Ribosome-recycling factor from Pseudomonas fluorescens posed a problem of mixed chemistry. At the site considered here, aromatic rings lay beside small polar side chains and charges of both signs, so a binder had to cover greasy surface without stranding polar groups.

The target sequence: MINEIKKDAQARMQKSLESLSHAFGQIRTGKAHPSILGSVMVPYYGSDTPISSVANITVKDSRTLQVVAFERNMLGAVDKAIQSAGLNLNPTNLGELLLISMPALTEETRKGFTKQARSAAEDARVAVRNIRRDALGDLKKLVKDKEISEDEERRATADIDKLTKDAEAQITKATEEKEKDLMAV

The starting minibinder, 80 residues long: SRKTAAEYLRILREEIENYDEKIEAQLKEIADAVNRGASEEEIDELKRALVKEHGLKGEQLRYLHLWVLALREEARARRQ

Computed backbone of the complex, before any changes:
């Protein structure tokens, strides 16, 4: 009964943290990553082909992708495909490779992403506090029904408070890391 | 790359459905061309013939290209 309440609280808090991580994953940081080109399709032997099948995409530095076509004569088609993909990317064609610089976040865009991250973090904190409240309410009911002692309730409450504190610390750390990533652009 | 040509070839064989003696012969033809220093154009033509005949795409196509690049790197290193 107590272990079920603690296990449920822990599982629900873990889901809140996973939801926060997912929300942060939806906020682009402006860092170069090959997945940015994941939607690009290149005509190859009469078929639209994922760019990863016809070019090697690497990170040259934190703001720059390097793209090398596996077949040299395809570089022009790869270049055109990236430009046409609606990603607001403008490759520099160096003859044997493309360099793609990530556009800098505007001040307004960075501010909006920061607000979005902070909002998601606050939603996660509210969820964690609600889970704590529900768990403590369940413990109080068990005492009222004489299924556990007040001493058992006190020990279980300390365990729930530790789960809460650990979850809130994780939210703080994840939010700080996300804001740091947003400031790097 | 961390993978050798042999490692890429092993992966490519797993990716190709209905792998047979004809595909094996064509892959050997490509490898022989790389090892004798054939032009990039000749190697690309051999790759295109294999791709067209057997309908290679997706990961099959990616690993074909990676294998050939690794072969070329290894052949170049042997000449130094």
């Amino acid at each position: 009964m107590i272990n079920e309440i603690k296990k449920d609280a822990q599982a629900r808090m873990q889901k809140s943290l996973e939801s926060l991580s997912h929300a942060f994953g939806q906020i682009r940081t402006g860092k170069a990553h090959p997945s940015i080109l994941g939607s690009v399709m290149v005509p190859y032997y009469g078929s639209d082909t994922p760019i990863s099948s016809v070019a090697n995409i690497t990170v040259k530095d934190s703001r720059t992708l390097q793209v090398v076509a596996f077949e040299r004569n395809m570089l022009g088609a790869v270049d055109k495909a990236i430009q046409s993909a609606g990603l607001n990317l403008n490759p520099t064609n160096l003859g044997e490779l493309l360099l793609i610089s990530m556009p800098a976040l505007t001040e307004e865009t960075r501010k909006g992403f920061t607000k979005q991250a902070r909002s998601a973090a606050e939603d996660a904190r509210v969820a964690v506090r609600n889970i704590r409240r529900d768990a403590l309410g369940d413990l109080k009911k068990l005492v009222k029904d004489k299924e556990i002692s007040e001493d058992e309730e006190r020990r279980a409450t300390a365990d729930i408070d530790k789960l809460t504190k650990d979850a809130e610390a994780q939210i703080t750390k994840a939010t700080e890391e996300k804001e740091k990533d947003l400031m790097a652009v | 790359s961390r993978k050798t040509a042999a490692e890429y070839l092993r992966i490519l064989r797993e990716e190709i459905e209905n792998y047979d003696e004809k595909i094996e012969a064509q892959l050997k033809e490509i490898a022989d061309a790389v090892n004798r220093g054939a032009s990039e154009e000749e190697i690309d033509e051999l790759k295109r013939a294999l791709v067209k005949e057997h309908g290679l795409k997706g990961e099959q196509l990616r690993y074909l290209h990676l294998w050939v690049l690794a072969l070329r790197e290894e052949a170049r290193a042997r000449r130094q």

All structures and outcomes below were predicted computationally, and none was tested by experiment.

## Round 1: Arg48Ile

Binder Arg48, in helix 3, lay against target Tyr45, hydrogen-bonded to Tyr45 and Asn73, and formed a salt bridge with Glu71. Introduced into the starting binder, Arg48Ile was a large predicted setback for binding. No reliable pose emerged, perhaps because branched isoleucine offered neither arginine's polar bonds nor its flat face.

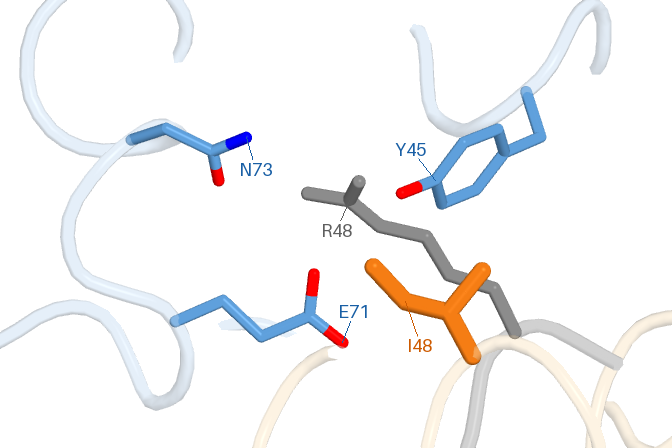
Arg48Ile, with the old side chain gray, the new one orange, and target Tyr45, Glu71 and Asn73 blue. In every panel, a dashed line is a polar contact in that particular model; a bond that most other predictions lack is treated as absent in the text.

## Round 2: Arg48Phe

An aromatic ring replaced the same arginine beside target Tyr45, Glu71 and Asn73. With Arg48Phe, the modelled association seemed to hold, and the start remained the running best. Phenylalanine kept only the Tyr45 packing, suggesting that a flat face could compensate for lost polar bonds. Elsewhere, binder Arg62 gained a hydrogen bond to target Asn56, and binder Arg72 approached the target's like-charged Arg72.

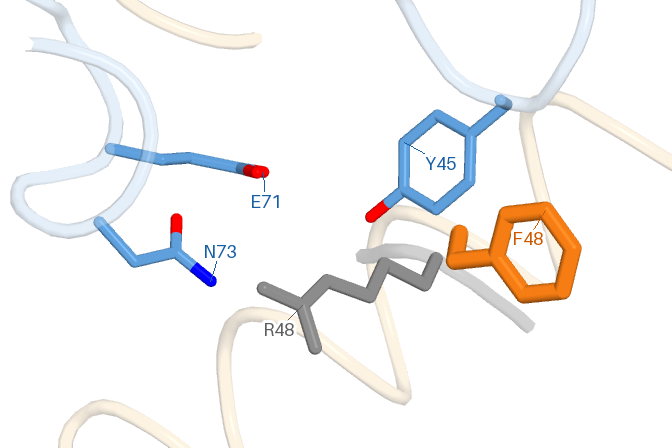
Arg48Phe with target Tyr45, Glu71 and Asn73.

## Round 3: Glu40Gln + Arg62Ser + His65Val

Binder Glu40, in helix 3, paired with target Arg72. In helix 4, Arg62 hydrogen-bonded to the target's Ser52 backbone, while His65 bonded to target Tyr44 and touched Phe70 and Glu71. The prediction was that these mutations greatly weakened binding. The binder could not be placed with confidence; lost polar interactions were a plausible cause, though no single mutation could be blamed.

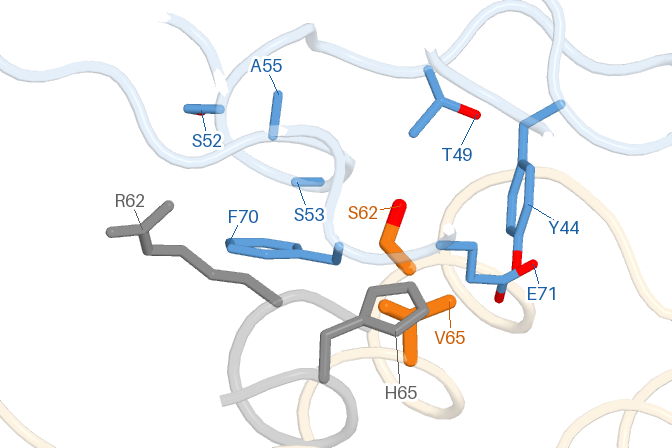
His65Val and Arg62Ser with target residues including Tyr44, Ser52, Phe70 and Glu71.

## Round 4: Arg48His + Lys52Glu + Leu69Trp

Binder Arg48 engaged target Tyr45, Glu71 and Asn73, Lys52 in helix 3 had no lasting contact, and Leu69 in helix 4 rested on target Phe70. When introduced together, the mutations improved predicted binding, giving a new running best.

His48 hydrogen-bonded to target Tyr44, Tyr45 and Glu71 and packed against the latter two. Glu52 grazed target Tyr45, Trp69 covered target Val68 and Phe70, and binder Arg62 settled against target Ser52 and Ser53. Histidine's flat, polar ring plausibly suited this mixed surface, but its contribution was not isolated.

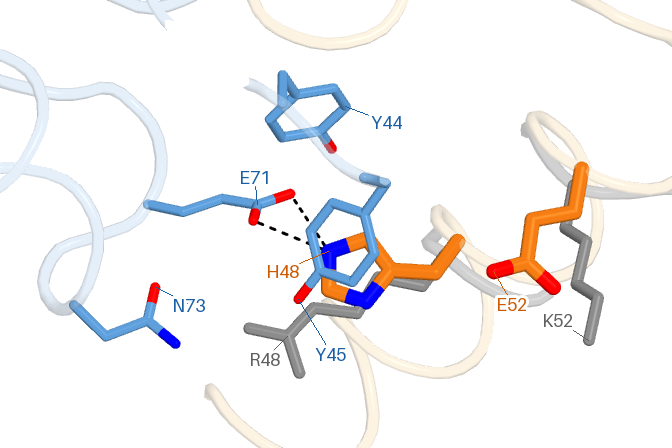
Arg48His and Lys52Glu with target Tyr44, Tyr45, Glu71 and Asn73.

## Round 5: Glu45Ala + Leu61Ile

Binder Glu45, in helix 3, had no steady partner, whereas Leu61, in helix 4, touched target Tyr44 and Ser53. Once both mutations were introduced, the design became a tighter predicted binder and the running best. Ala45 stayed out of contact and Ile61 retained Tyr44. Binder His48 and Val51 gained packing against target Tyr44, as did Glu52 against Tyr45. The pair may have allowed a closer fit around these tyrosines.

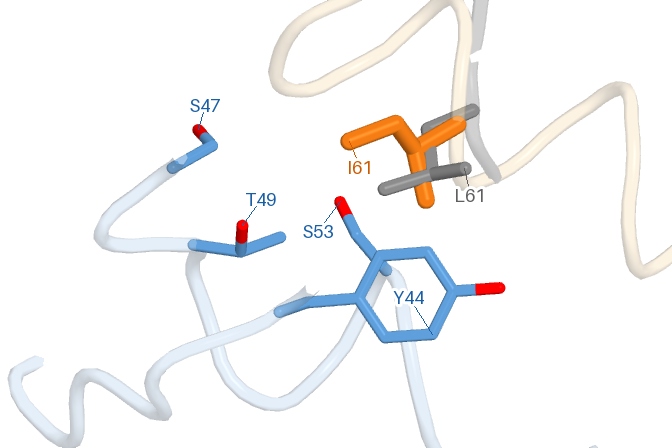
Leu61Ile with target Tyr44, Ser47, Thr49 and Ser53.

## Round 6: His48Ser + Trp69Arg

Binder His48 contacted target Tyr44, Tyr45 and Glu71, and Trp69 now lay against target Asn56, Val68 and Phe70. Introduced into the running best, the pair was a severe setback for computed binding. No dependable pose remained. Serine was probably too small to replace the histidine ring, although this round alone could not separate the mutations.

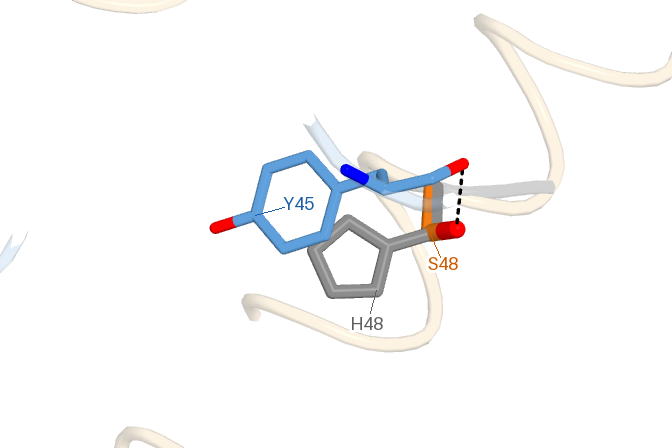
His48Ser with target Tyr45, the old binder overlaid on the new pose.

## Round 7: Asp44Arg + Leu56Gln + Arg62His

Binder Asp44, in helix 3, sat against like-charged target Glu71; loop residue Leu56 brushed target Ser47; and Arg62 touched target Ser52 and Ser53. With these mutations, the modelled association seemed to deteriorate sharply. The pose was too uncertain for contacts to explain why. Any benefit from reversing the charge beside Glu71 was apparently outweighed.

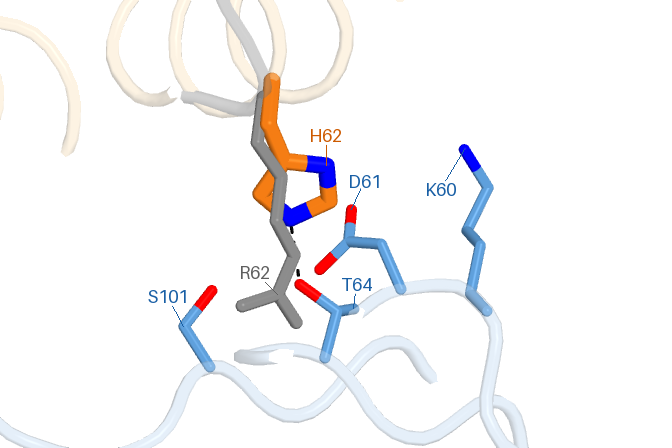
Arg62His with target Lys60, Asp61, Thr64 and Ser101, the old binder overlaid on the new pose.

## Round 8: Glu52Lys

Binder Glu52 leaned on target Tyr45. The prediction was that restoring lysine left binding about unchanged, and glutamate was kept. Lysine also packed against Tyr45, although binder His48 lost its hydrogen bond there and Arg62 lost contact with target Ser52. The charge at position 52 appeared to matter little.

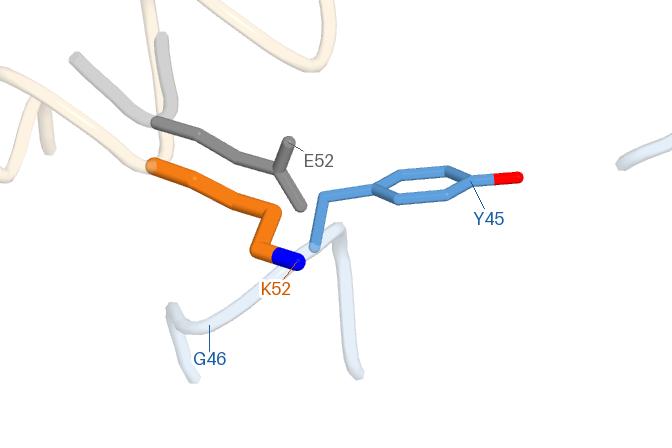
Glu52Lys with target Tyr45 and Gly46.

## Round 9: His48Phe

Binder His48 packed against target Tyr44, Tyr45 and Glu71, hydrogen-bonding to the last two. When introduced into the running best, His48Phe impaired predicted binding. Phenylalanine touched only Tyr45, and binder Val51 and Glu52 lost their tyrosine packing. It had matched arginine in the starting design but fell short of histidine here, suggesting that a flat side chain served best when also compact and polar.

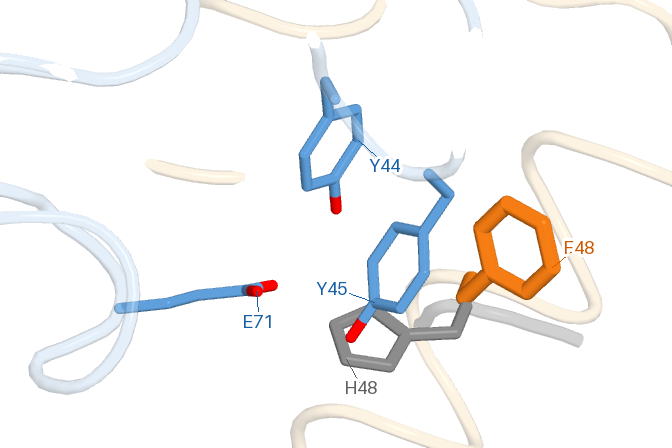
His48Phe with target Tyr44, Tyr45 and Glu71.

## Round 10: His48Asn + Ile61Val

Binder His48 and Ile61 both touched target Tyr44, with His48 also engaging Tyr45 and Glu71. Once both were replaced, the design became a far weaker predicted binder. It had no trustworthy pose, possibly because shrinking both side chains left too little surface against the tyrosines.

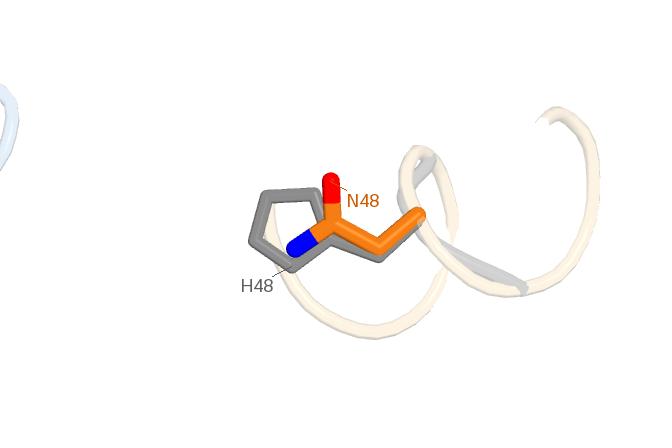
His48Asn, the old binder overlaid on the new pose, with no target residue near enough to draw.

## Round 11: Glu14Arg + Lys28Gln + Ile43Val

These binder residues, in helices 1, 2 and 3 respectively, made no persistent target contact. Introduced together, the mutations were a neutral change for predicted binding and were not kept. The new side chains also stayed off the target, which probably explained the tolerance. Binder Glu40 gained packing against target Arg72, and Trp69 a hydrogen bond to the target's Phe70 backbone, without evident benefit.

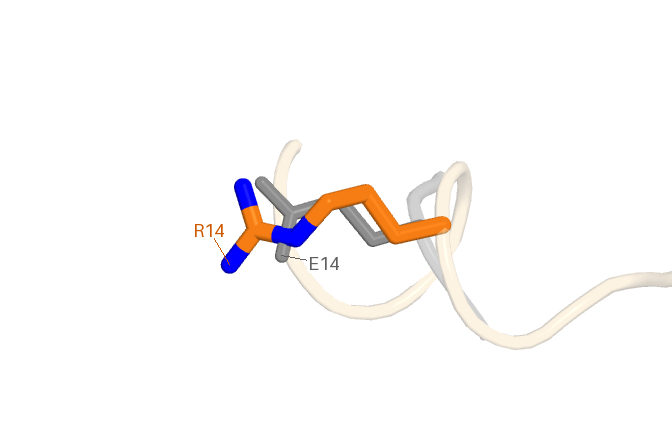
Glu14Arg, with no target residue near enough to draw.

## Round 12: Trp69Arg

Binder Trp69 covered target Asn56, Val68 and Phe70. With Trp69Arg, the modelled association seemed to improve slightly, and this became the running best. Arginine only skimmed Phe70, and binder Arg62 lost its packing against target Ser52, so the contacts did not explain the gain. The result did point to His48Ser as the damaging mutation in round 6.

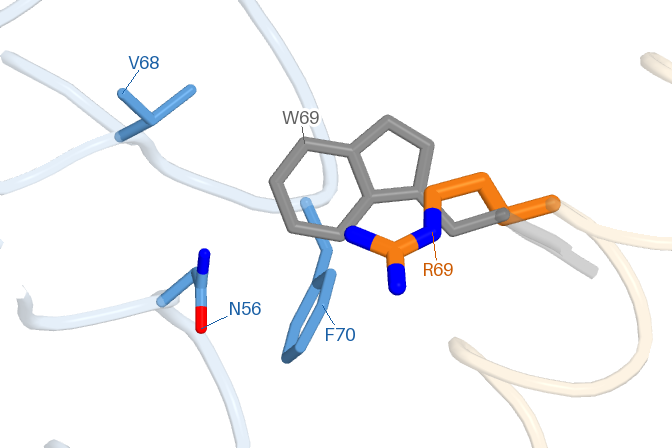
Trp69Arg with target Asn56, Val68 and Phe70.

## Round 13: Lys3Tyr + Glu52Lys

Binder Lys3, in a loop, had no regular contact, and Glu52 now only brushed target Tyr45. The prediction was that the pair left binding essentially unchanged, so the running best stood. Tyr3 found no partner and Lys52 kept the same light touch, again suggesting indifference to charge there.

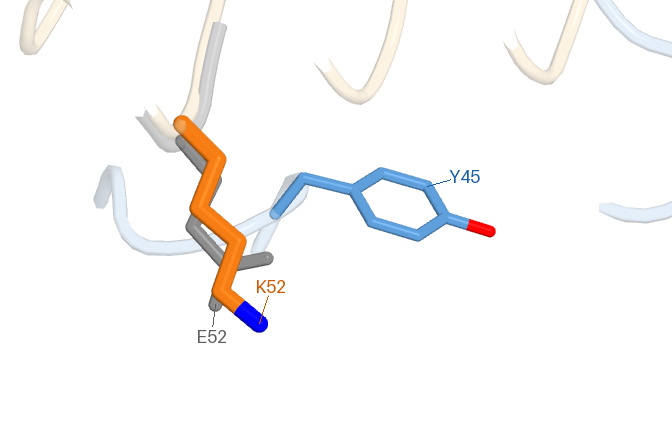
Glu52Lys with target Tyr45.

## Round 14: Asp44His + His48Leu + Arg62Asn

Binder Asp44 adjoined target Glu71, His48 engaged Glu71 and both tyrosines, and Arg62 rested on target Ser53. When introduced together, the mutations severely impaired predicted binding. No convincing pose was found. Losing the flat side chain at position 48 fitted earlier setbacks, but the other mutations may have contributed.

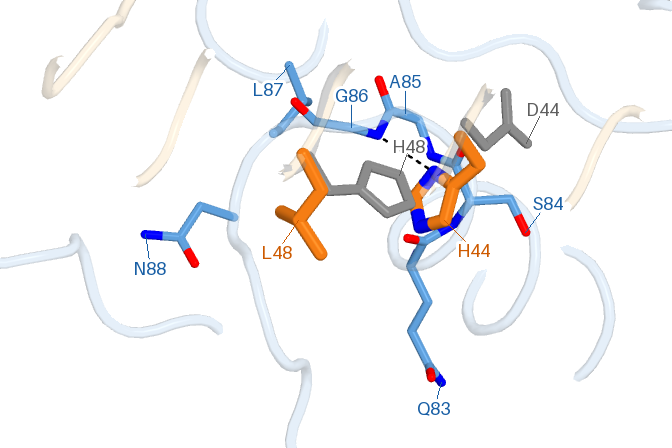
Asp44His and His48Leu with target Gln83 through Asn88, the old binder overlaid on the new pose.

## The final design

The overall best came from round 12 and carried Glu45Ala + Arg48His + Lys52Glu + Leu61Ile + Leu69Arg. It was predicted to bind far better than the start, with moderate confidence in its interface.

Its sequence: SRKTAAEYLRILREEIENYDEKIEAQLKEIADAVNRGASEEEIDALKHALVEEHGLKGEQIRYLHLWVRALREEARARRQ

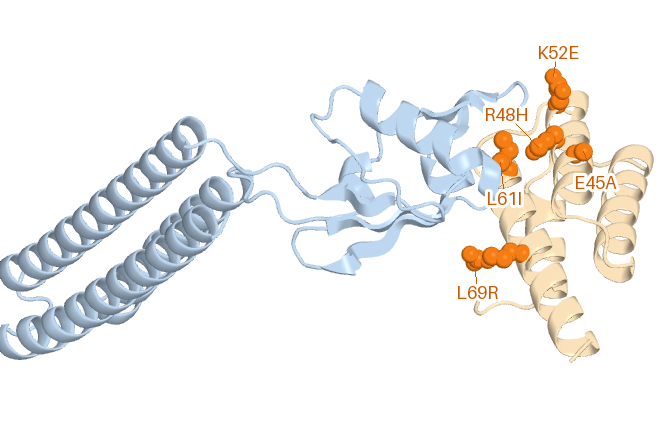
The final complex, with the target pale blue, the binder pale orange, and side chains differing from the start as orange spheres.

The predictions favored a binder gathered around target Tyr44, Tyr45, Phe70 and Glu71. Binder position 48 had the clearest preference: a flat, hydrogen-bonding side chain, with histidine spanning both tyrosines and Glu71. Hydrophobic Val51 and Ile61 covered target Tyr44, Leu66 covered Phe70, and His65 bridged both rings. Binder Glu40 and Lys47 complemented the charges of target Arg72 and Glu71, while Arg62 and the Gly58 backbone met target Ser53. None of these supporting positions was varied alone.

Binder position 52 accepted either charge, and position 69 slightly favored arginine over tryptophan. The predictions argued against small or aliphatic residues at position 48, and for caution at Arg62 and His65, whose replacements appeared only in combinations that fared far worse.